# Side-chain replacements in a nanobody against Echinococcus granulosus fatty acid-binding protein homolog 1

The nanobody covered a largely hydrophobic helical patch and neighbouring, partly charged loops on fatty acid-binding protein homolog 1 of Echinococcus granulosus. All structures and binding effects described here were computed, not measured.

Target: MEAFLGTWKMEKSEGFDKIMERLGVDFVTRKMGNLVKPNLIVTDLGGGKYKMRSESTFKTTECSFKLGEKFKEVTPDSREVASLITVENGVMKHEQDDKTKVTYIERVVEGNELKATVKVDEVVCVRTYSKVA

Starting nanobody: AVQLQASGGGFVQPGGSLRLSCAASGFTVSTFIMGWFRQAPGKEREFVSAIFPIRGATYYADSVKGRFTISRDNSKNTVYLQMNSLRAEDTATYYCAAVDPGNGESRPYGYWGQGTQVTVSS

In silico complex, binder last:
């Protein structure tokens, strides 16, 4: 978790429209949602607990979790999901289960770059962040 | 019910100006993402501009940036698109759109109004 802590500015997002479409988001909402590049803030709350916050003009979402323990999360598109976050070999694996589809997110940090790969079924989105100085 | 009534279209010469209005009912415009899309014949509907509820952030397609201004009048529950320095390529049907961002019980959902025609021609 140490490598993931901090504030991350989204620099690039590829394939997000297709992810939203697969998750049942309508055309207008997808186009409006694609206008924003949310910041990602990861905080150590102590006691093995962490907070992950997504901030944008569209919506700000936040969740608190312990690694390996399932928790409830509300996504930016207002789905209530059962989530699980683990870190294995420097890869943060984040699952979001909305009872019909599971979104798999893998985050890797290399230097000042965080790369998030989002998958739903065969659809893939890659988001790239830089660490805020 | 959510309703959007777009108006203000017309014929205008290149370089001219028009102001489009979108009167909303069934919701408060300051709580939704409000925007404009346009569709020229034979083309897909494309994004033009949006104004967001949080901080009133505005967004513009590159093709209209600097020429178009979106604004919101909460007292009239109305959104405007001020279009200046109009060009022939701005000719399209313009649609007002609204997105309910949702509140944890409902997913975000987008709504359209009926279009208003803008024709930029000599």
């Amino acid at each position: 978790m140490e490598a993931f802590l901090g504030t991350w500015k989204m620099e690039k997002s590829e394939g997000f429209d297709k992810i939203m479409e697969r998750l049942g988001v309508d055309f207008v909402t997808r186009k409006m949602g694609n206008l924003v590049k949310p910041n990602l803030i990861v905080t150590d709350l102590g006691g093995g607990k962490y907070k992950m916050r997504s901030e944008s003009t569209f919506k700000t979402t936040e969740c608190s979790f312990k690694l390996g323990e399932k928790f409830k999360e509300v996504t930016p598109d207002s789905r209530e999901v059962a989530s699980l976050i683990t870190v294995e070999n420097g890869v943060m694996k984040h699952e979001q289960d909305d009872k019909t589809k599971v979104t798999y997110i893998e985050r890797v940090v290399e230097g000042n770059e965080l790369k998030a790969t989002v998958k739903v079924d065969e659809v893939v989105c890659v988001r790239t962040y830089s660490k805020v100085a | 019910a959510v309703q959007l009534q777009a108006s203000g279209g017309g014929f205008v010469q290149p370089g001219g100006s028009l102001r489009l209005s979108c009167a909303a009912s069934g919701f408060t415009v300051s709580t939704f993402i409000m925007g404009w899309f346009r569709q020229a014949p034979g083309k897909e509907r494309e994004f033009v501009s949006a104004i967001f509820p949080i901080r009133g952030a505005t967004y513009y397609a590159d093709s209209v940036k600097g020429r178009f201004t979106i604004s919101r009048d909460n007292s009239k529950n109305t959104v405007y698109l001020q279009m200046n320095s109009l060009r022939a390529e701005d000719t399209a049907t313009y649609y007002c759109a609204a997105v309910d961002p949702g509140n944890g019980e409902s997913r975000p959902y987008g709504y359209w109004g009926q279009g208003t025609q803008v024709t930029v021609s000599s």

Numbering ran sequentially along each chain, following no antibody scheme. All replacements were in the nanobody, and each mutant was compared with the reference, the best design up to that point.

## 1. Positions 104, 107 and 110

The first mutant combined glycine 104 to alanine, arginine 107 to tyrosine and glycine 110 to tyrosine. Gly104 had grazed target Ser78, Arg107 had formed a salt bridge with target Asp77, and the Gly110 backbone had hydrogen-bonded to target Asp26 and Thr29. Versus the reference, predicted binding was far worse. No reliable pose emerged, leaving the cause unresolved.

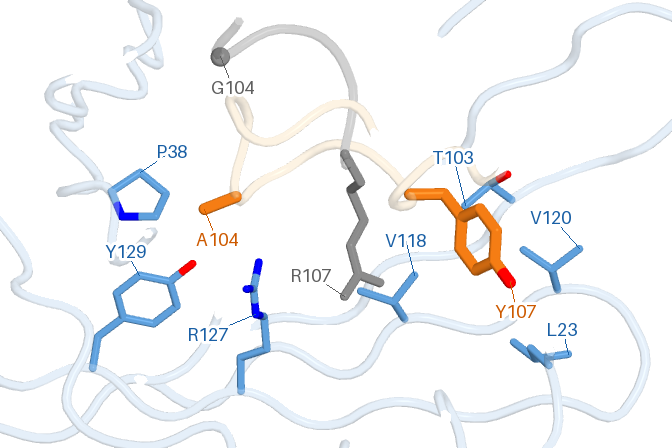
Arginine 107 to tyrosine and glycine 104 to alanine, with the old binder superposed on the new pose (old side chains gray, new orange, target residues including Leu23 and Arg127 blue). Dashes in these pictures mark polar contacts in a single prediction; the text goes by what most predictions agree on, which may be fewer bonds.

## 2. Positions 33 and 110

Isoleucine 33, which lay against target Met32 and Phe58, was changed to threonine, and glycine 110, bonded to target Asp26 and Thr29, to histidine. The computed verdict was impairment. His110 bonded to Asp26, but both backbone bonds disappeared and Thr33 lost Phe58. Either loss may have mattered.

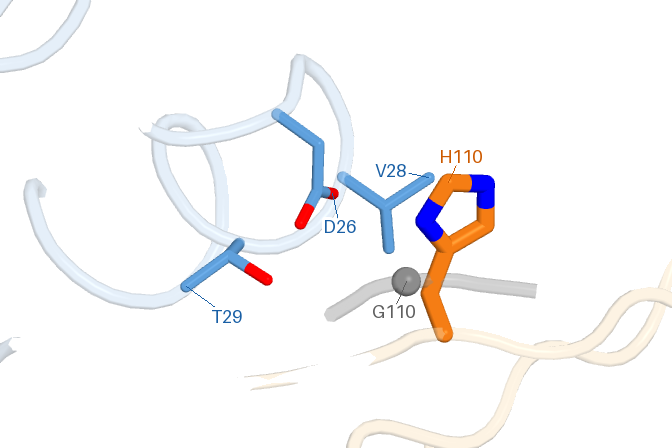
Glycine 110 to histidine, with target Asp26, Val28 and Thr29.

## 3. Positions 102 and 106

Glycine 102 to serine and serine 106 to glutamate altered residues that skimmed target Lys59 and Ser78, respectively. The mutant came out level with the reference in the prediction and was not kept. Neither new residue engaged the target firmly, which probably explained the tolerance.

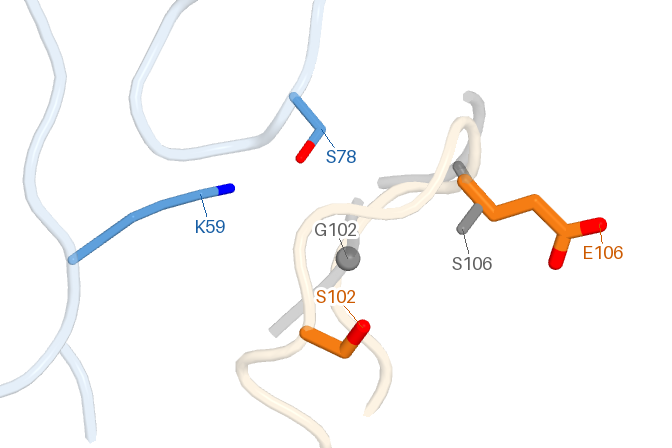
Serine 106 to glutamate and glycine 102 to serine, with target Lys59 and Ser78.

## 4. Positions 101 and 105

Proline 101, whose backbone bonded to target Lys59, was changed to valine, and glutamate 105, without stable contacts, to arginine. Incorporating both boosted predicted affinity, and the mutant became the reference. Val101 kept the bond and added packing against target Phe58, a plausible source of the gain, although Arg105, also without contacts, was never tested separately.

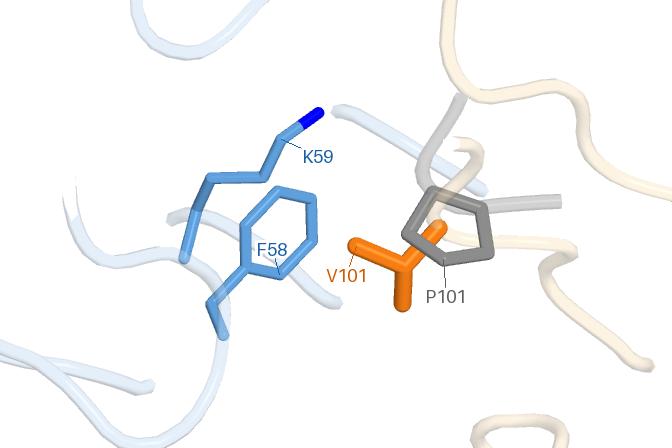
Proline 101 to valine, with target Phe58 and Lys59.

## 5. Positions 33, 101 and 103

Isoleucine 33 to phenylalanine, valine 101 to isoleucine and asparagine 103 to aspartate altered residues that together touched target Met32, Phe58 and Lys59. According to the prediction, this mutant bound slightly worse than the reference. Phe33 lost Met32, as did binder Phe37 and Ala50, and Ile101 lacked the Lys59 bond, suggesting that added bulk disturbed the fit.

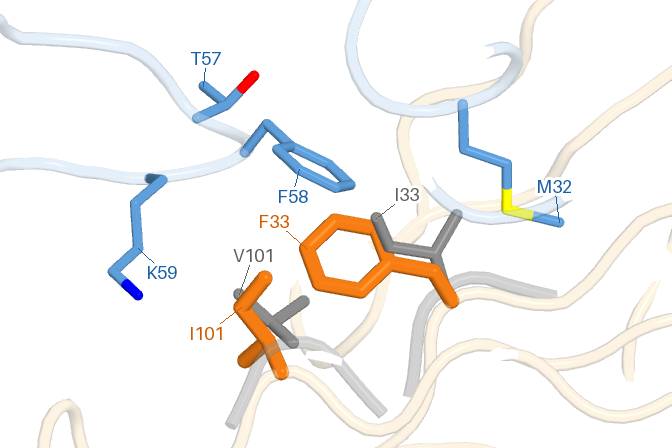
Isoleucine 33 to phenylalanine and valine 101 to isoleucine, with target Met32, Phe58 and Lys59.

## 6. Position 99

Valine 99, nestled against target Val28, Thr29 and Met32, was changed to methionine. This replacement strongly disfavored modelled binding. Met99 reached target Phe58 but left Val28, while binder Ala50, Phe52 and Val101 each lost an interaction. The longer side chain probably displaced its neighbours from a snug site.

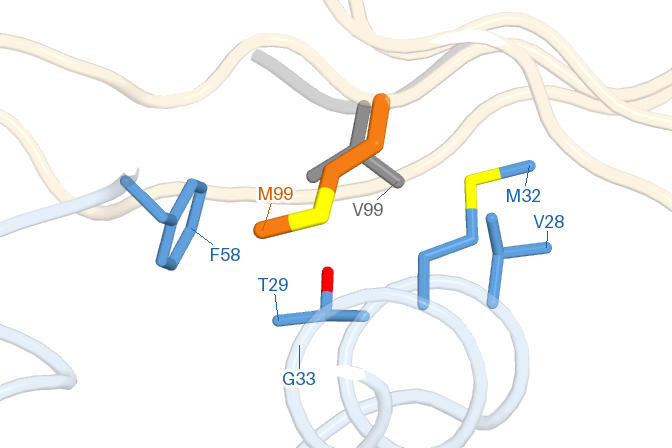
Valine 99 to methionine, with target Val28, Thr29, Met32 and Phe58.

## 7. Position 107

Arginine 107 was changed to leucine. Besides pairing with target Asp77, it had bonded to the target backbone at Leu23 and Asp77. Versus the reference, the mutant was predicted to bind worse. Leu107 merely rested against target Ser78, apparently a poor exchange for those polar interactions.

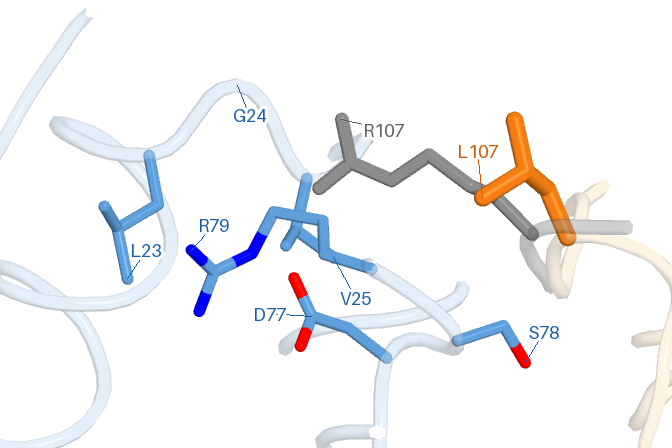
Arginine 107 to leucine, with target Leu23, Asp77 and Ser78.

## 8. Position 109

Tyrosine 109, in marginal contact with target Asp26 and Thr29, was changed to lysine. The computed verdict was slight improvement, and the replacement was carried forward. Unchanged contacts offered no explanation, although longer-range attraction to Asp26 was possible.

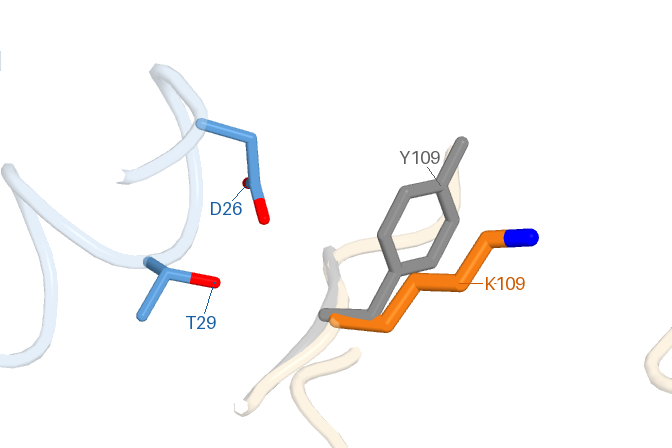
Tyrosine 109 to lysine, with target Asp26 and Thr29.

## 9. Positions 34, 97 and 109

Methionine 34 to tryptophan, alanine 97 to phenylalanine and lysine 109 to arginine altered residues that together only brushed target Asp26, Val28, Thr29 and Met32. The prediction placed this mutant behind the reference. Phe97 pressed against Val28 and Met32, while binder Phe37 and Val99 lost Met32, so new packing may have displaced old.

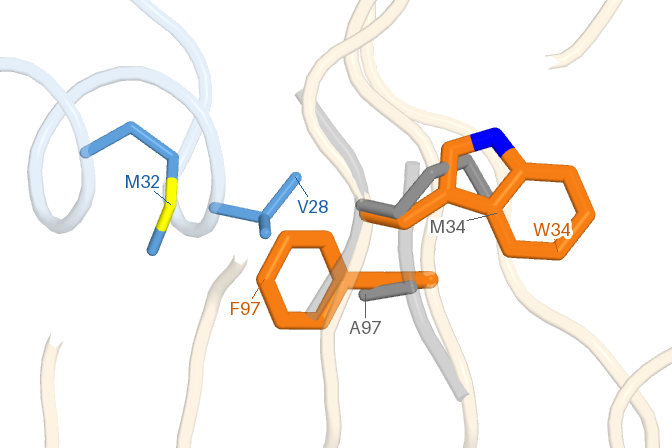
Alanine 97 to phenylalanine and methionine 34 to tryptophan, with target Val28 and Met32.

## 10. Position 107

Arginine 107, the partner of target Asp77 and Leu23, was changed to serine. Incorporating serine reduced predicted affinity. Ser107 hydrogen-bonded to the Asp77 backbone and target Ser78 but, like leucine, formed no salt bridge, suggesting that charge and reach mattered here.

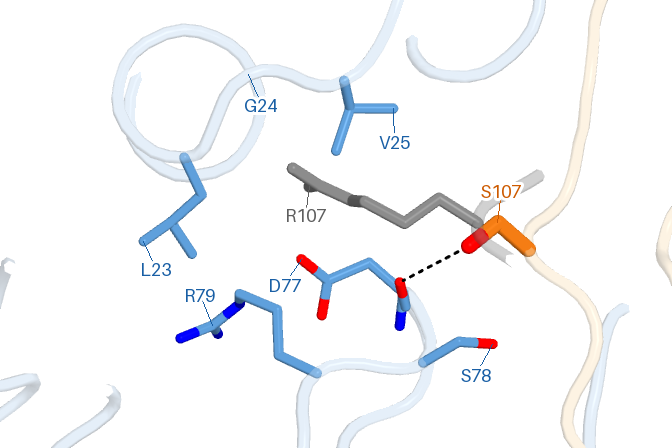
Arginine 107 to serine, with target Leu23, Asp77 and Ser78.

## 11. Positions 32, 52 and 108

Phenylalanines 32 and 52 were changed to tyrosine, and proline 108 to alanine. Phe32 had lacked stable contacts, Phe52 had covered target Leu35, Val36, Thr57 and Phe58, and Pro108 had touched target Thr29, Phe58 and Asp77. According to the prediction, the mutant bound worse than the reference. Tyr52 and Ala108 gained bonds to the target backbone, but Ala108 packed only against Asp77. Lost packing or the cost of burying a hydroxyl may have outweighed those bonds.

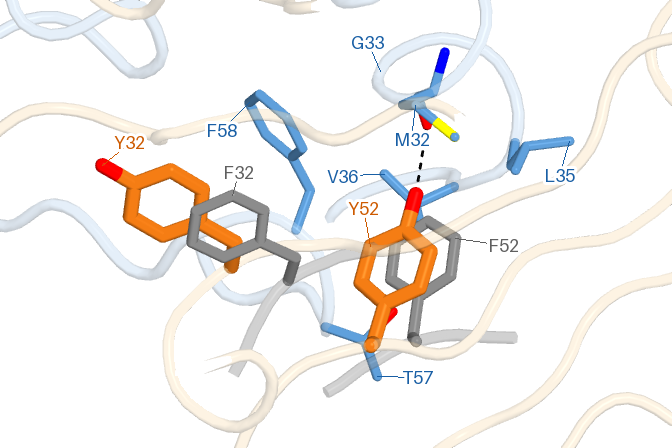
Phenylalanines 52 and 32 to tyrosine, with target Met32, Leu35 and Phe58.

## 12. Positions 53, 106 and 108

Proline 53 to leucine and serine 106 to glutamate accompanied proline 108 to alanine. Pro53 had lacked stable contacts, Ser106 had bonded to target Ser78, and Pro108 had packed as above. Their combined influence on modelled binding was neutral, and the reference stood. Ala108 bonded to the backbone of target Asp77 while Glu106 lost the Ser78 bond, so gains and losses possibly cancelled.

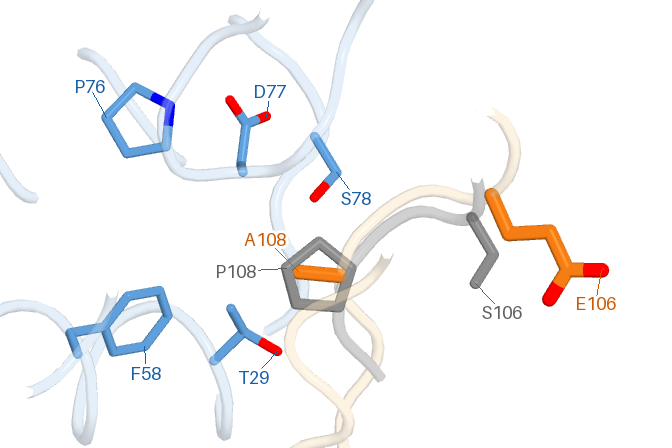
Proline 108 to alanine and serine 106 to glutamate, with target Asp77 and Ser78.

## 13. Positions 52 and 98

Phenylalanine 52, against target Leu35, Val36, Thr57 and Phe58, was changed to tryptophan, and alanine 98, grazing target Val28, to leucine. The mutant was predicted to bind about as well as the reference, which was retained. Trp52 preserved the packing and added hydrogen bonds to Thr57, which perhaps only replaced bonds to water.

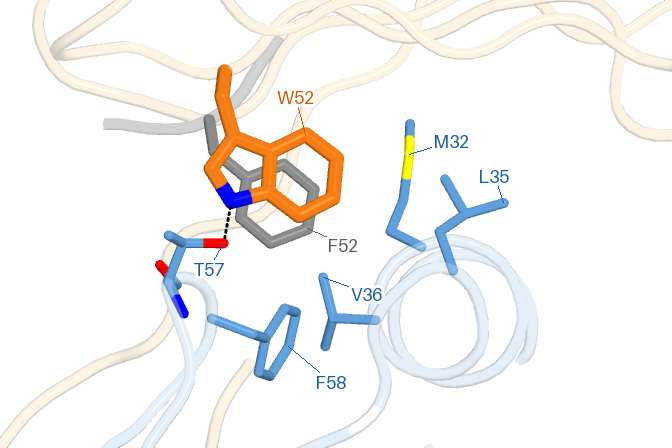
Phenylalanine 52 to tryptophan, with target Leu35, Val36, Thr57 and Phe58.

## 14. Positions 53, 103 and 108

Proline 53 to arginine and asparagine 103 to threonine, both at positions without stable contacts, joined proline 108 to alanine, beside target Thr29, Phe58 and Asp77. The computed verdict was improvement, making this mutant the reference. Arg53 and Thr103 touched the target lightly, Ala108 bonded to the Asp77 backbone, and binder Ile54 and Ala57 settled against target Thr57. Alanine offered a backbone NH that proline lacked, but its mixed outcomes across mutants suggested that the combination mattered.

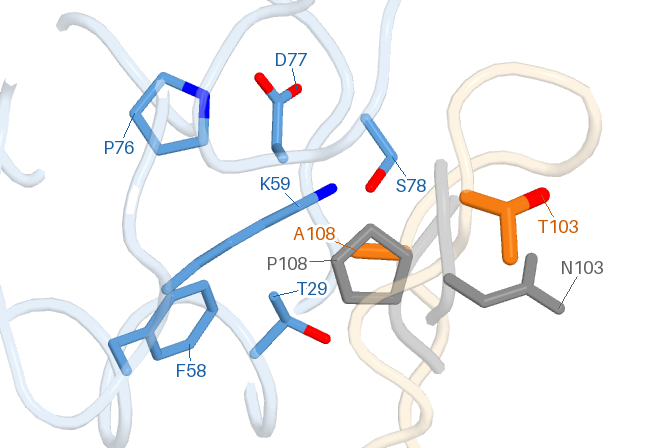
Proline 108 to alanine and asparagine 103 to threonine, with target Lys59, Asp77 and Ser78.

## What the predictions favored

The best design combined the replacements of mutants 4, 8 and 14 and was predicted to bind far better than the starting nanobody.

Final nanobody: AVQLQASGGGFVQPGGSLRLSCAASGFTVSTFIMGWFRQAPGKEREFVSAIFRIRGATYYADSVKGRFTISRDNSKNTVYLQMNSLRAEDTATYYCAAVDVGTGRSRAKGYWGQGTQVTVSS

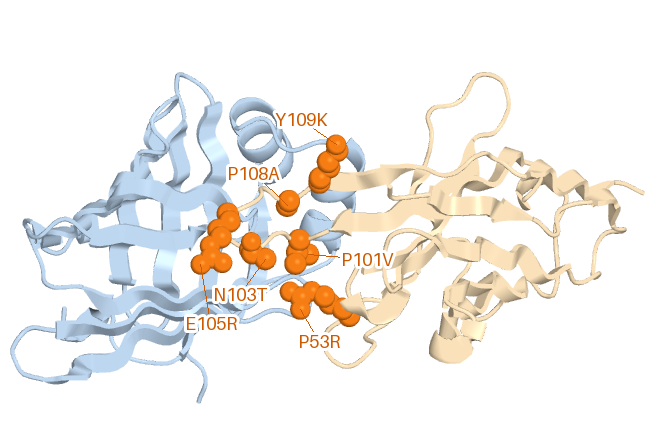
The final complex, with the target pale blue, the binder pale orange and replaced side chains as orange spheres.

The predictions favored a binder with aromatic Phe37, Phe47, Phe52, Tyr59 and Trp112 over the helical patch, and compact, branched Ile33, Val99 and Val101 around target Met32 and Phe58. Polar anchoring came from binder Arg107, paired with target Asp77, and the Gly110 backbone, bonded to target Asp26 and Thr29.

They argued most directly against methionine at binder position 99 and against removing Arg107. Combined replacements also cautioned against changing binder Ile33 or Gly110 and against crowding target Met32. Extra hydrogen bonds did not reliably improve predicted binding.